Client: The target is the NodB homology domain-containing protein from unclassified Candidatus Omnitrophota, and the binder is a nanobody.

Target sequence, numbered sequentially: MLLKKILQFCLGNRLIYRMNCNEKVVALTFDDGPNAQYTEKILDVLNVNEVKATFFLVGDQVEKNKVIAQRIVGQGHCIGSHTVDHRGFGLLSLSEKQIQIEKGIKVLKDSLGVSTRLFRPPQGCLSIGHILYCLKKGITTAMWSLDSMDYKLKDSNWIISRIKDQTIKNGDIILFHDDNKATLDALAVIIPYLQDKGFGFRTIEEMM

Starting nanobody, also numbered sequentially: EVQLVESGGGLVQAGGSLRLSCVASGIISSKDVLAWYRQPPGNERDWVATISSRTTNYADSVKGRFTVSRDNAKNTLYLQMNSLEPEDTATYYCWDVDNDIWGQGTLVTVSS

Predicted starting complex, target first:
Amino acid sequence: MLLKKILQFCLGNRLIYRMNCNEKVVALTFDDGPNAQYTEKILDVLNVNEVKATFFLVGDQVEKNKVIAQRIVGQGHCIGSHTVDHRGFGLLSLSEKQIQIEKGIKVLKDSLGVSTRLFRPPQGCLSIGHILYCLKKGITTAMWSLDSMDYKLKDSNWIISRIKDQTIKNGDIILFHDDNKATLDALAVIIPYLQDKGFGFRTIEEMM
Amino acid sequence: EVQLVESGGGLVQAGGSLRLSCVASGIISSKDVLAWYRQPPGNERDWVATISSRTTNYADSVKGRFTVSRDNAKNTLYLQMNSLEPEDTATYYCWDVDNDIWGQGTLVTVSS
């Protein structure tokens, strides 16, 4: 979209869809966690394959699953905020959006001791107002360049085929959700597949 | 075009063992990622195991009971299934993930 390209050009490192990187690396990112049922199993797959990823955590889920959230950080993964309660972000007023961003970041600091500068809006809902607010606060809005569609494609083989059918580029940011079995199963295939194609894995922080 | 053919399915009593084979009609690269999937009667295809040049991975439901292996010289993928349970009843498929080639499947029936 032309508007998307103009915003990214003007905002540089404060609105990112892809990392500007010459290395053959990608960033795996997970929205909506921590999830009591699947996040730790996903961490096990990441650990077996010796990769680090980025998790955009919902503040209320962090409070409910603090031990799991601590494990994410303790294993060296990057975290960002995905608001405090994951309400329909596009339906919020600007002041409500600002509160969700600030409270989400505060929960991560209070619960995990991490002062993140990364935010991903629920449902990918961008607005000029929230972007300018994030810019003023030194917060990077991290989107994605490659959508696994795991929220729609509930079968792991179709998620894998979706990823394979796209031309993977250096610095791609791949969107997943750590709240379902299909994603868990797909990672156990996709990570080895990308490694055999010569891709490394970096957190968003490492690629900034 | 390479074809994948599964064999080794059949009827087995609970607690028994089976070894599935998946033979390719041509050469499969040692760097291809190979996987086993299964489709229980009336259900969706479900992931079982993955083998790559670096790692093996297993679904929680089969971990400790199933072992995936490959013999690159024979272009063959194996699935050793031990301690079989009625819930393991399914048609088992092999998949060459890199080339997006599926076998036709082999039926495993585990009776109680």
């Amino acid at each position: 979209m032309l508007l998307k390209k103009i915003l990214q050009f003007c905002l540089g490192n404060r609105l990112i869809y892809r990392m500007n990187c010459n290395e053959k690396v990608v960033a795996l990112t997970f929205d909506d966690g921590p999830n009591a049922q699947y996040t730790e199993k996903i961490l096990d797959v990441l650990n077996v394959n010796e990769v680090k990823a980025t998790f955009f955590l919902v503040g209320d889920q962090v409070e409910k699953n603090k031990v799991i959230a601590q494990r994410i950080v303790g294993q060296g993964h990057c975290i960002g905020s995905h608001t405090v309660d994951h309400r329909g972000f596009g339906l919020l007023s600007l002041s409500e959006k600002q509160i969700q961003i600030e409270k989400g970041i505060k929960v991560l600091k209070d619960s995990l001791g991490v002062s993140t500068r990364l935010f991903r809006p629920p449902q990918g809902c961008l607005s000029i107002g929230h972007i300018l607010y994030c810019l003023k606060k030194g917060i990077t809005t991290a989107m994605w360049s490659l959508d696994s569609m795991d929220y729609k494609l509930k079968d792991s083989n179709w998620i894998i085929s979706r990823i394979k059918d796209q031309t993977i580029k250096n610095g791609d940011i791949i969107l997943f959700h750590d709240d379902n079995k299909a994603t868990l199963d797909a990672l156990a295939v996709i990570i080895p597949y990308l490694q055999d194609k010569g891709f490394g894995f970096r957190t968003i922080e490492e690629m900034m | 075009e390479v074809q994948l053919v599964e064999s080794g399915g059949g009827l087995v009593q609970a607690g028994g063992s089976l070894r599935l084979s998946c033979v390719a009609s041509g050469i499969i690269s040692s760097k291809d990622v190979l996987a086993w999937y299964r489709q229980p009667p009336g259900n969706e295809r479900d992931w079982v195991a993955t083998i790559s040049s670096r790692t093996t991975n297993y679904a929680d439901s089969v971990k400790g009971r199933f072992t995936v292996s490959r013999d690159n010289a024979k272009n063959t993928l194996y699935l050793q299934m031990n301690s079989l349970e009625p819930e393991d009843t399914a048609t088992y498929y092999c998949w060459d993930v890199d080339n997006d080639i599926w076998g036709q499947g082999t039926l495993v029936t585990v009776s109680s």

All structures here, and all effects on binding, are computed estimates that no experiment has yet tested.

Client: The first round combines S to N at position 52, T to A at position 55 and N to S at position 99. In the parent, here the starting design, S52 and T55 lie in CDR2: S52 only grazes the target's P192 and D196, while T55 hydrogen-bonds to its N49. N99, in CDR3, has no steady contact. What happens?

Consultant: The trio is predicted to destabilize the complex, so the parent stays. N52 rests against P192 and A55 against V48, but the bond to N49 is gone, as are S53's to D196 and Y37's to S156. Alanine's side chain cannot hydrogen-bond, which probably contributes.

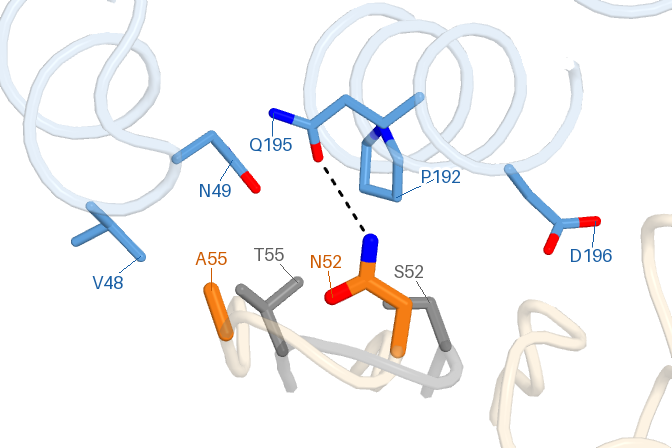
T55A and S52N near target residues V48, N49, P192 and D196, with old side chains gray, new ones orange and the target's residues blue. Each close-up shows one of several predicted models, with close polar atoms joined by dashes; the text goes by what most predictions agree on, which may be fewer bonds.

Client: Next, S to A at position 52 with D to E at position 98. D98, in CDR3, sits against the target's Y193 and forms a salt bridge with K197. Does a longer acid help?

Consultant: This pair comes out behind in the prediction, and the parent is kept. E98 still reaches Y193 and K197, and A52 touches as lightly as S52 did. The contacts don't explain the loss.

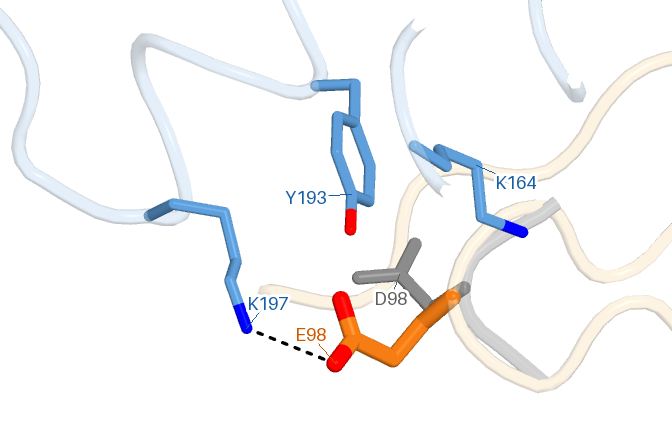
D98E beside target residues K164, Y193 and K197.

Client: Round three pairs V to T at position 33 with S to G at position 52. V33 is in CDR1, against the target's P192 and Y193.

Consultant: Predicted to destabilize the complex by a large margin; the parent stands. The model no longer places the binder reliably, so there are no new contacts to read. Glycine's missing side chain may matter, but the two mutations can't be separated.

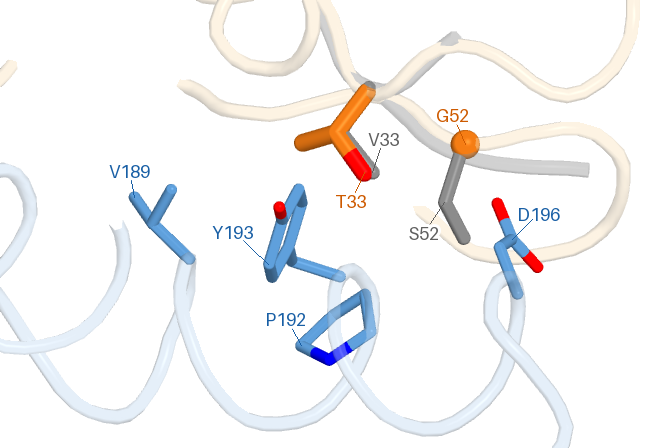
V33T and S52G laid onto the parent's pose, near target residues P192, Y193 and D196.

Client: Now S to T at position 52, N to T at position 57 and N to Y at position 99. N57, in CDR2, lies against the target's A188.

Consultant: The parent remains, because the triple comes out behind in the prediction. T52 leans on P192, yet T57 makes only slight contact with V48 and A188, and Y99 finds nothing steady. Hydrogen bonds from S53 to D196 and T55 to N49 disappear. Threonine is shorter than asparagine, which may explain the weaker contact at 57.

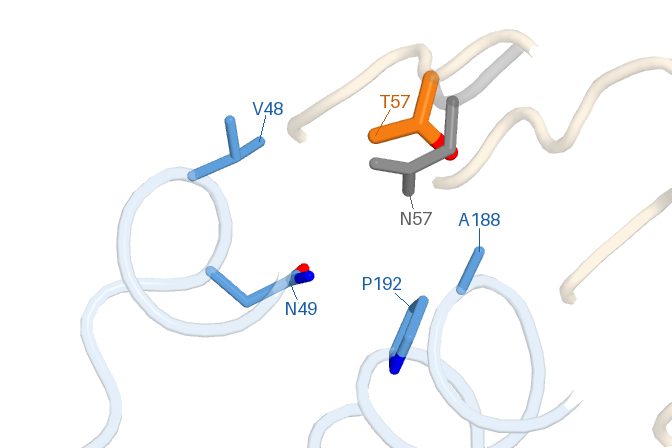
N57T near target residues V48, N49 and A188.

Client: Next come T to S at position 50, S to R at position 52 and W to D at position 95. T50, in CDR2, touches the target's V189; W95, in CDR3, covers N157 and I160.

Consultant: Far behind in the prediction, with no trustworthy pose, so nothing is carried forward. The likeliest problem is D95: a small charged group replaces a broad aromatic one beside I160. The other two mutations may share the blame.

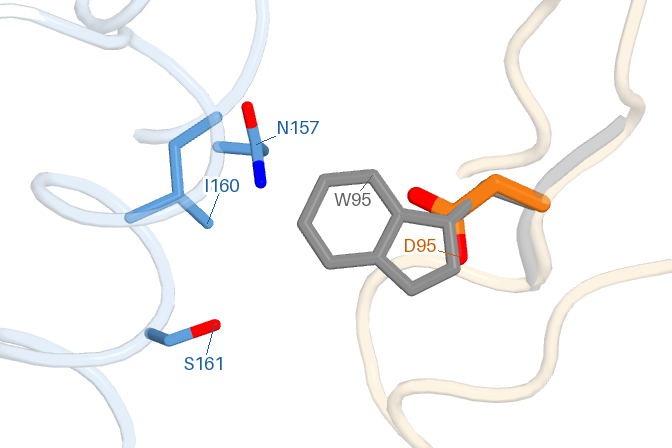
W95D laid onto the parent's pose, beside target residues N157, I160 and S161.

Client: What about larger greasy groups: T to F at position 50, N to I at position 57 and V to L at position 97? V97, in CDR3, touches the target's V189, and its backbone hydrogen-bonds to K164.

Consultant: This set is also predicted to destabilize the complex strongly, and the parent holds. The model loses its confident placement. Phenylalanine is much bulkier than threonine and may not fit at 50, though the round can't single it out.

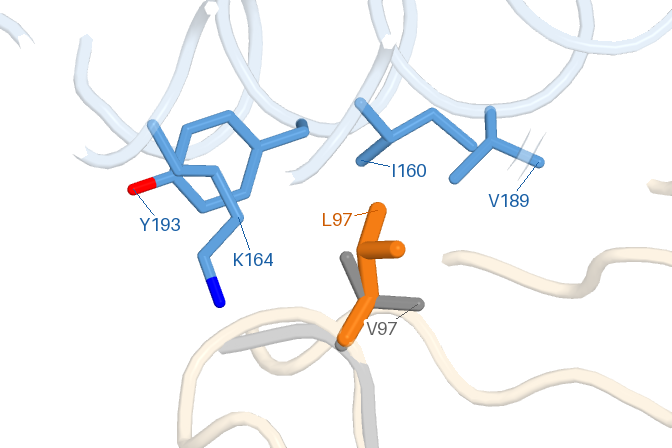
V97L laid onto the parent's pose, near target residues I160, K164, V189 and Y193.

Client: The next round has V to G at position 33 and S to N at position 52. V33 still covers P192 and Y193, with S52 grazing P192 and D196.

Consultant: A large predicted loss; the parent is unchanged. No dependable pose emerges. Glycine has no side chain to replace valine's contact with P192 and Y193, a plausible cause.

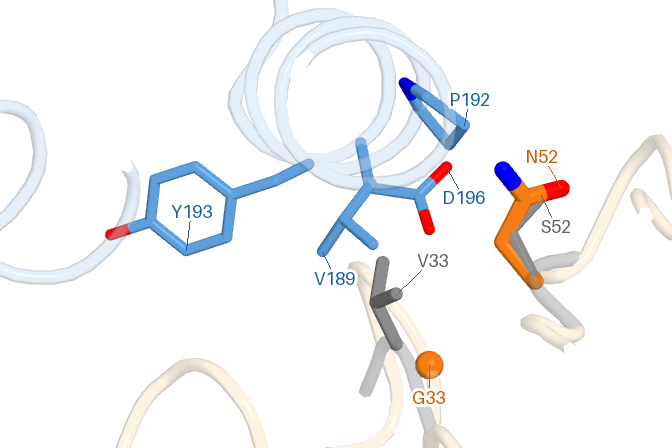
V33G and S52N laid onto the parent's pose, near target residues P192, Y193 and D196.

Client: Let's take D to N at position 32, V to T at position 33 and N to S at position 99. D32, in CDR1, has no steady contact, and neither does N99.

Consultant: The triple comes out behind in the prediction, though this time the pose is readable. T33 keeps Y193 but loses P192, N32 brushes D196, S99 brushes K164, and the backbone of S53 hydrogen-bonds to D196. These mixed changes don't clearly account for the result. The parent stays.

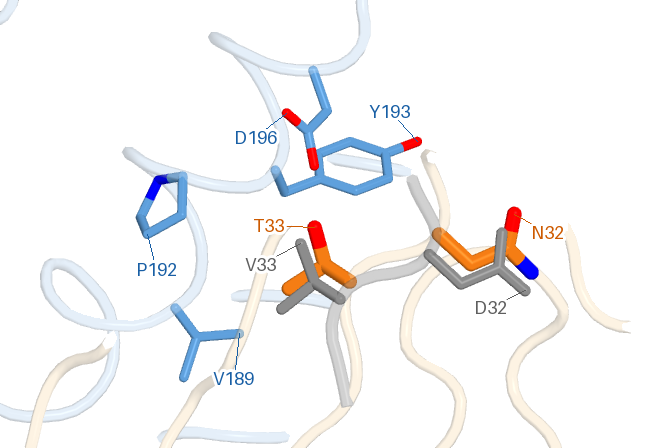
V33T and D32N near target residues P192, Y193 and D196.

Client: And V to T at position 33 with N to D at position 99?

Consultant: Predicted to destabilize the complex severely, so the parent remains. With no reliable pose, the contacts can't say whether T33, D99 or the combination is at fault.

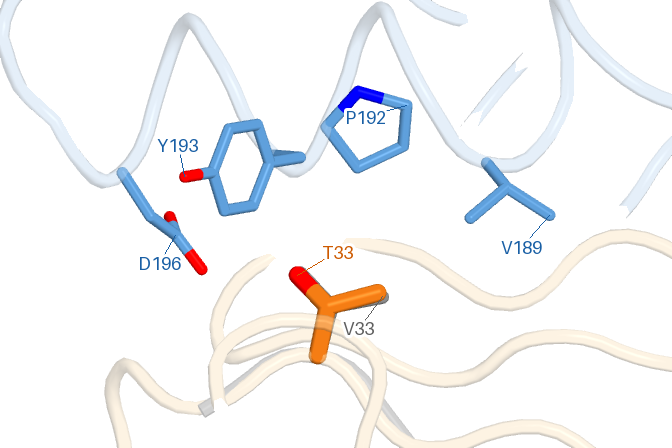
V33T laid onto the parent's pose, near target residues P192, Y193 and D196.

Client: Next, N to H at position 57, W to L at position 95 and D to Q at position 98. The old residues touch A188, then N157 and I160, then Y193 and K197.

Consultant: It falls far behind in the prediction, and none of the three is kept. The model has no confidence in the pose. Leucine lacks tryptophan's wide aromatic surface, which may be part of the reason.

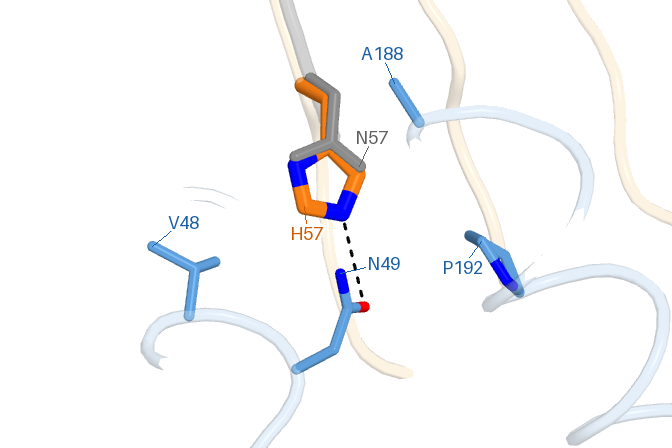
N57H near target residues V48, N49 and A188.

Client: Then V to G at position 33 with D to E at position 100. D100, in CDR3, makes only light contact with the target's K164.

Consultant: Another large predicted loss, and the parent stands. No pose can be trusted. E100 keeps the negative charge, so the missing side chain at 33 is the likelier culprit, but that is inference.

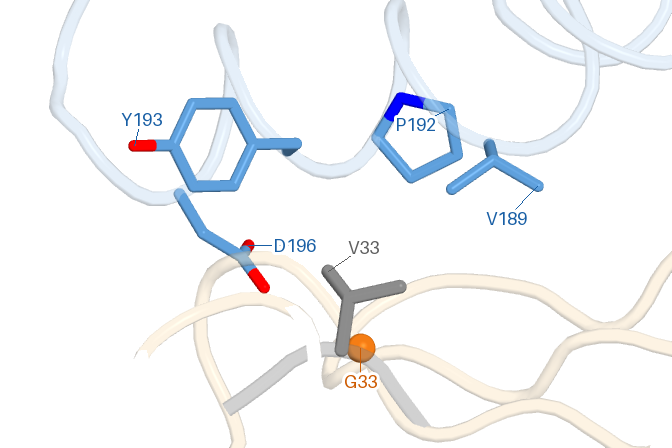
V33G laid onto the parent's pose, near target residues P192, Y193 and D196.

Client: This round puts V to T at position 33 together with R to K at position 54. R54, in CDR2, lies along the target's Q195.

Consultant: This pair comes out ahead in the prediction, so T33 and K54 enter the parent. T33's side chain hydrogen-bonds to the backbone of Y193 while still touching that residue. K54 only skims D196, S52 settles on P192, and the backbone of S53 bonds to D196. Threonine can offer a hydrogen bond that valine cannot, a likely benefit here, although T33 has not done well with other partners.

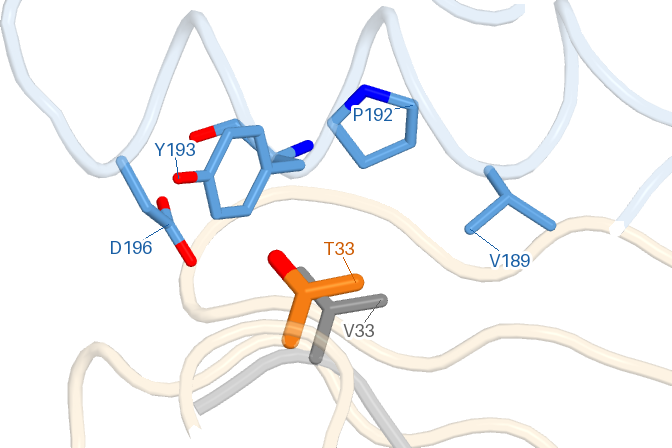
V33T near target residues P192, Y193 and D196.

Client: From the new parent, try D to E at position 32, T to I at position 50 and S to K at position 52. D32 now brushes D196, T50 touches P192 and its side chain bonds to the backbone of A188, and S52 sits on P192.

Consultant: Predicted to destabilize the complex by a wide margin; the parent is retained. The placement becomes unreliable. Isoleucine can't supply T50's hydrogen bond, which may hurt, with K52 and E32 as other suspects.

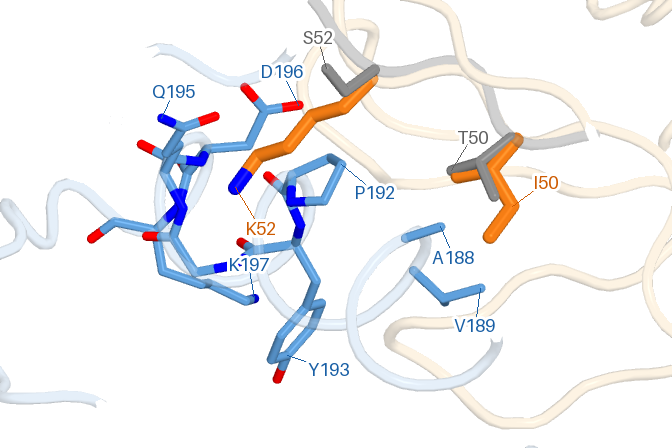
T50I and S52K laid onto the parent's pose, near target residues A188, P192 and D196.

Client: What of T to G at position 55, N to Q at position 57 and D to L at position 98? T55 and N57 both hydrogen-bond to N49, N57 also touches A188, and D98 holds Y193 and K197.

Consultant: The triple is predicted to stabilize the complex, and all three join the parent. Q57 touches V48 and A188, bonding to N49 and to the backbone of A188. L98 covers Y193, D196 and K197 without the salt bridge, while G55 touches nothing steadily. T33 shifts to P192 and D196, and Y37 loses S156 and N157. Leucine's nonpolar surface probably suits Y193, but the credit is shared.

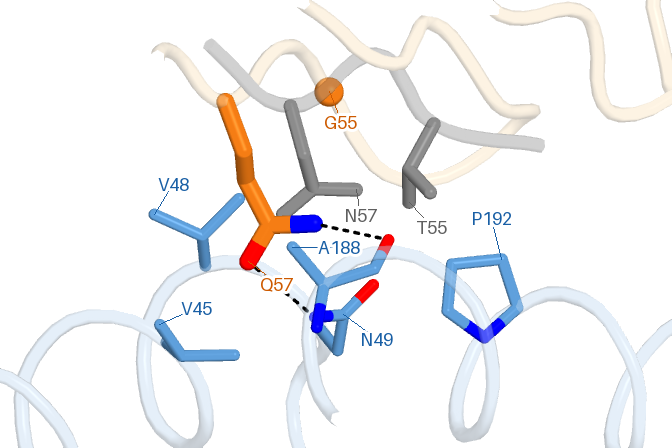
N57Q and T55G near target residues V48, N49 and A188.

Client: Now T to K at position 33, T to V at position 50 and K to L at position 54. T33 contacts P192 and D196, T50's side chain bonds to the backbone of A188, and K54 touches N49 and Q195 and pairs with E50.

Consultant: Far behind in the prediction, so the parent keeps its residues. The pose is not dependable. Leucine has no charge to pair with E50, one probable cost among three changes.

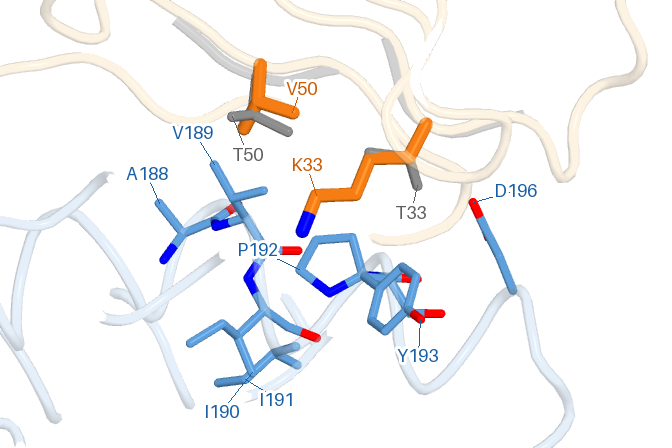
T33K and T50V laid onto the parent's pose, near target residues A188, P192, Y193 and D196.

Client: Next, T to N at position 33 and W to M at position 95. W95 now lies against K164 and V189.

Consultant: The pair is predicted to destabilize the complex heavily, leaving the parent as it is. Again the model can't settle on a placement. Methionine is nonpolar but not aromatic, so lost tryptophan surface is a reasonable suspicion; N33 may contribute.

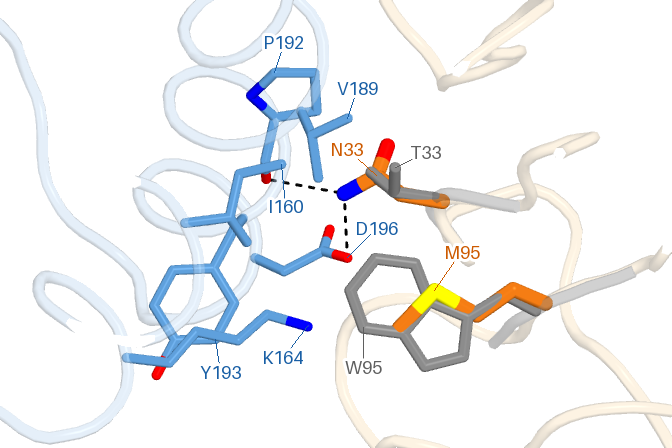
T33N and W95M near target residues K164, V189, P192 and D196.

Client: Then G to I at position 55 and Q to D at position 57. G55 has no steady contact; Q57 touches V48 and A188 and bonds to N49 and the backbone of A188.

Consultant: Well behind in the prediction, with no confident pose; the parent stays. A negative charge at 57 probably sits poorly beside nonpolar V48 and A188, though bulky I55 could also be responsible.

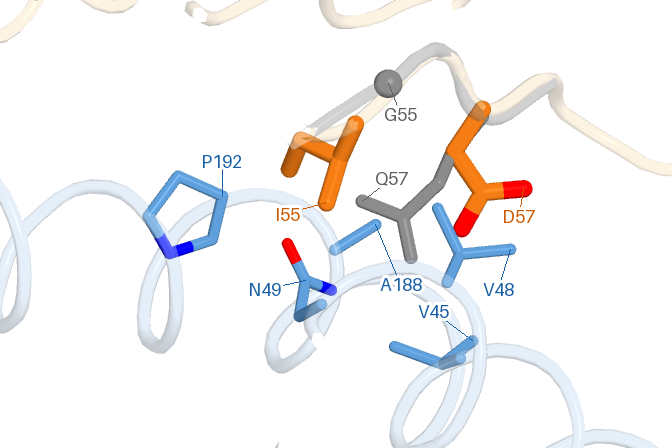
Q57D and G55I laid onto the parent's pose, near target residues V48, N49 and A188.

Client: And D to N at position 32 with Q to V at position 57? D32 brushes D196.

Consultant: This one comes out ahead in the prediction, and both mutations are carried forward. V57 keeps V48 and A188 but gives up Q57's hydrogen bonds, while T50 now touches A188 and D60 lies against K41. N32 still brushes D196. A nonpolar side chain likely suits V48 and A188, though N32, which removes a negative charge near D196, may help too.

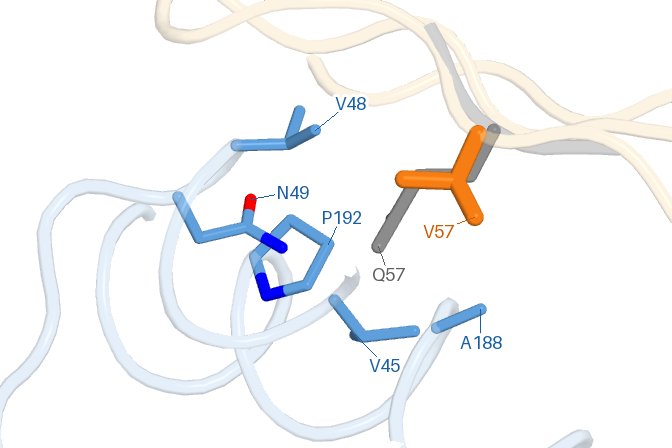
Q57V near target residues V48, N49 and A188.

Client: Which design is the overall best?

Consultant: The last parent is, and it is predicted to be far ahead of the start. It carries N32, T33, K54, G55, V57 and L98.

Final nanobody: EVQLVESGGGLVQAGGSLRLSCVASGIISSKNTLAWYRQPPGNERDWVATISSKGTVYADSVKGRFTVSRDNAKNTLYLQMNSLEPEDTATYYCWDVLNDIWGQGTLVTVSS

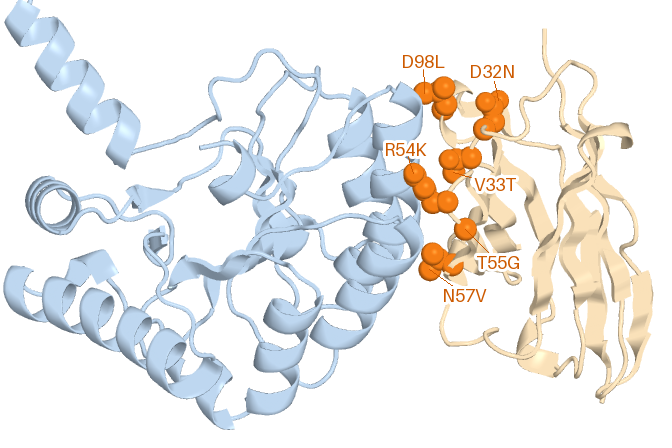
The whole final complex, target pale blue and binder pale orange, with side chains that differ from the start as orange spheres.

Client: What does this target want from a binder?

Consultant: The predictions favor a largely nonpolar CDR2 and CDR3 surface, framed by a few charge pairs. At 57, a side chain that covers V48 and A188 does best: V and Q appear in designs that come out ahead, T, H, I and D in ones that don't. At 98, L against Y193 is in the winning line, while E and Q are not. Tryptophan at 95 is worth keeping, since D, L and M all accompany large losses. So is threonine at 50, where S, F, I and V do the same.

At 33, a small side chain able to hydrogen-bond is favored, but only in the right company: T fails in three rounds before succeeding beside K54. G, K and N there all come with large losses. At 54, lysine can pair with E50; leucine cannot. Glycine is accepted at 55, and no replacement at 52 helps. Keep V97 on V189 and Y193, D60 paired with K41, and D100 paired with K164.

Avoid stray charge beside V48 and A188, and extra bulk at 50. Since every round combines mutations, these are leanings rather than proven effects of single residues.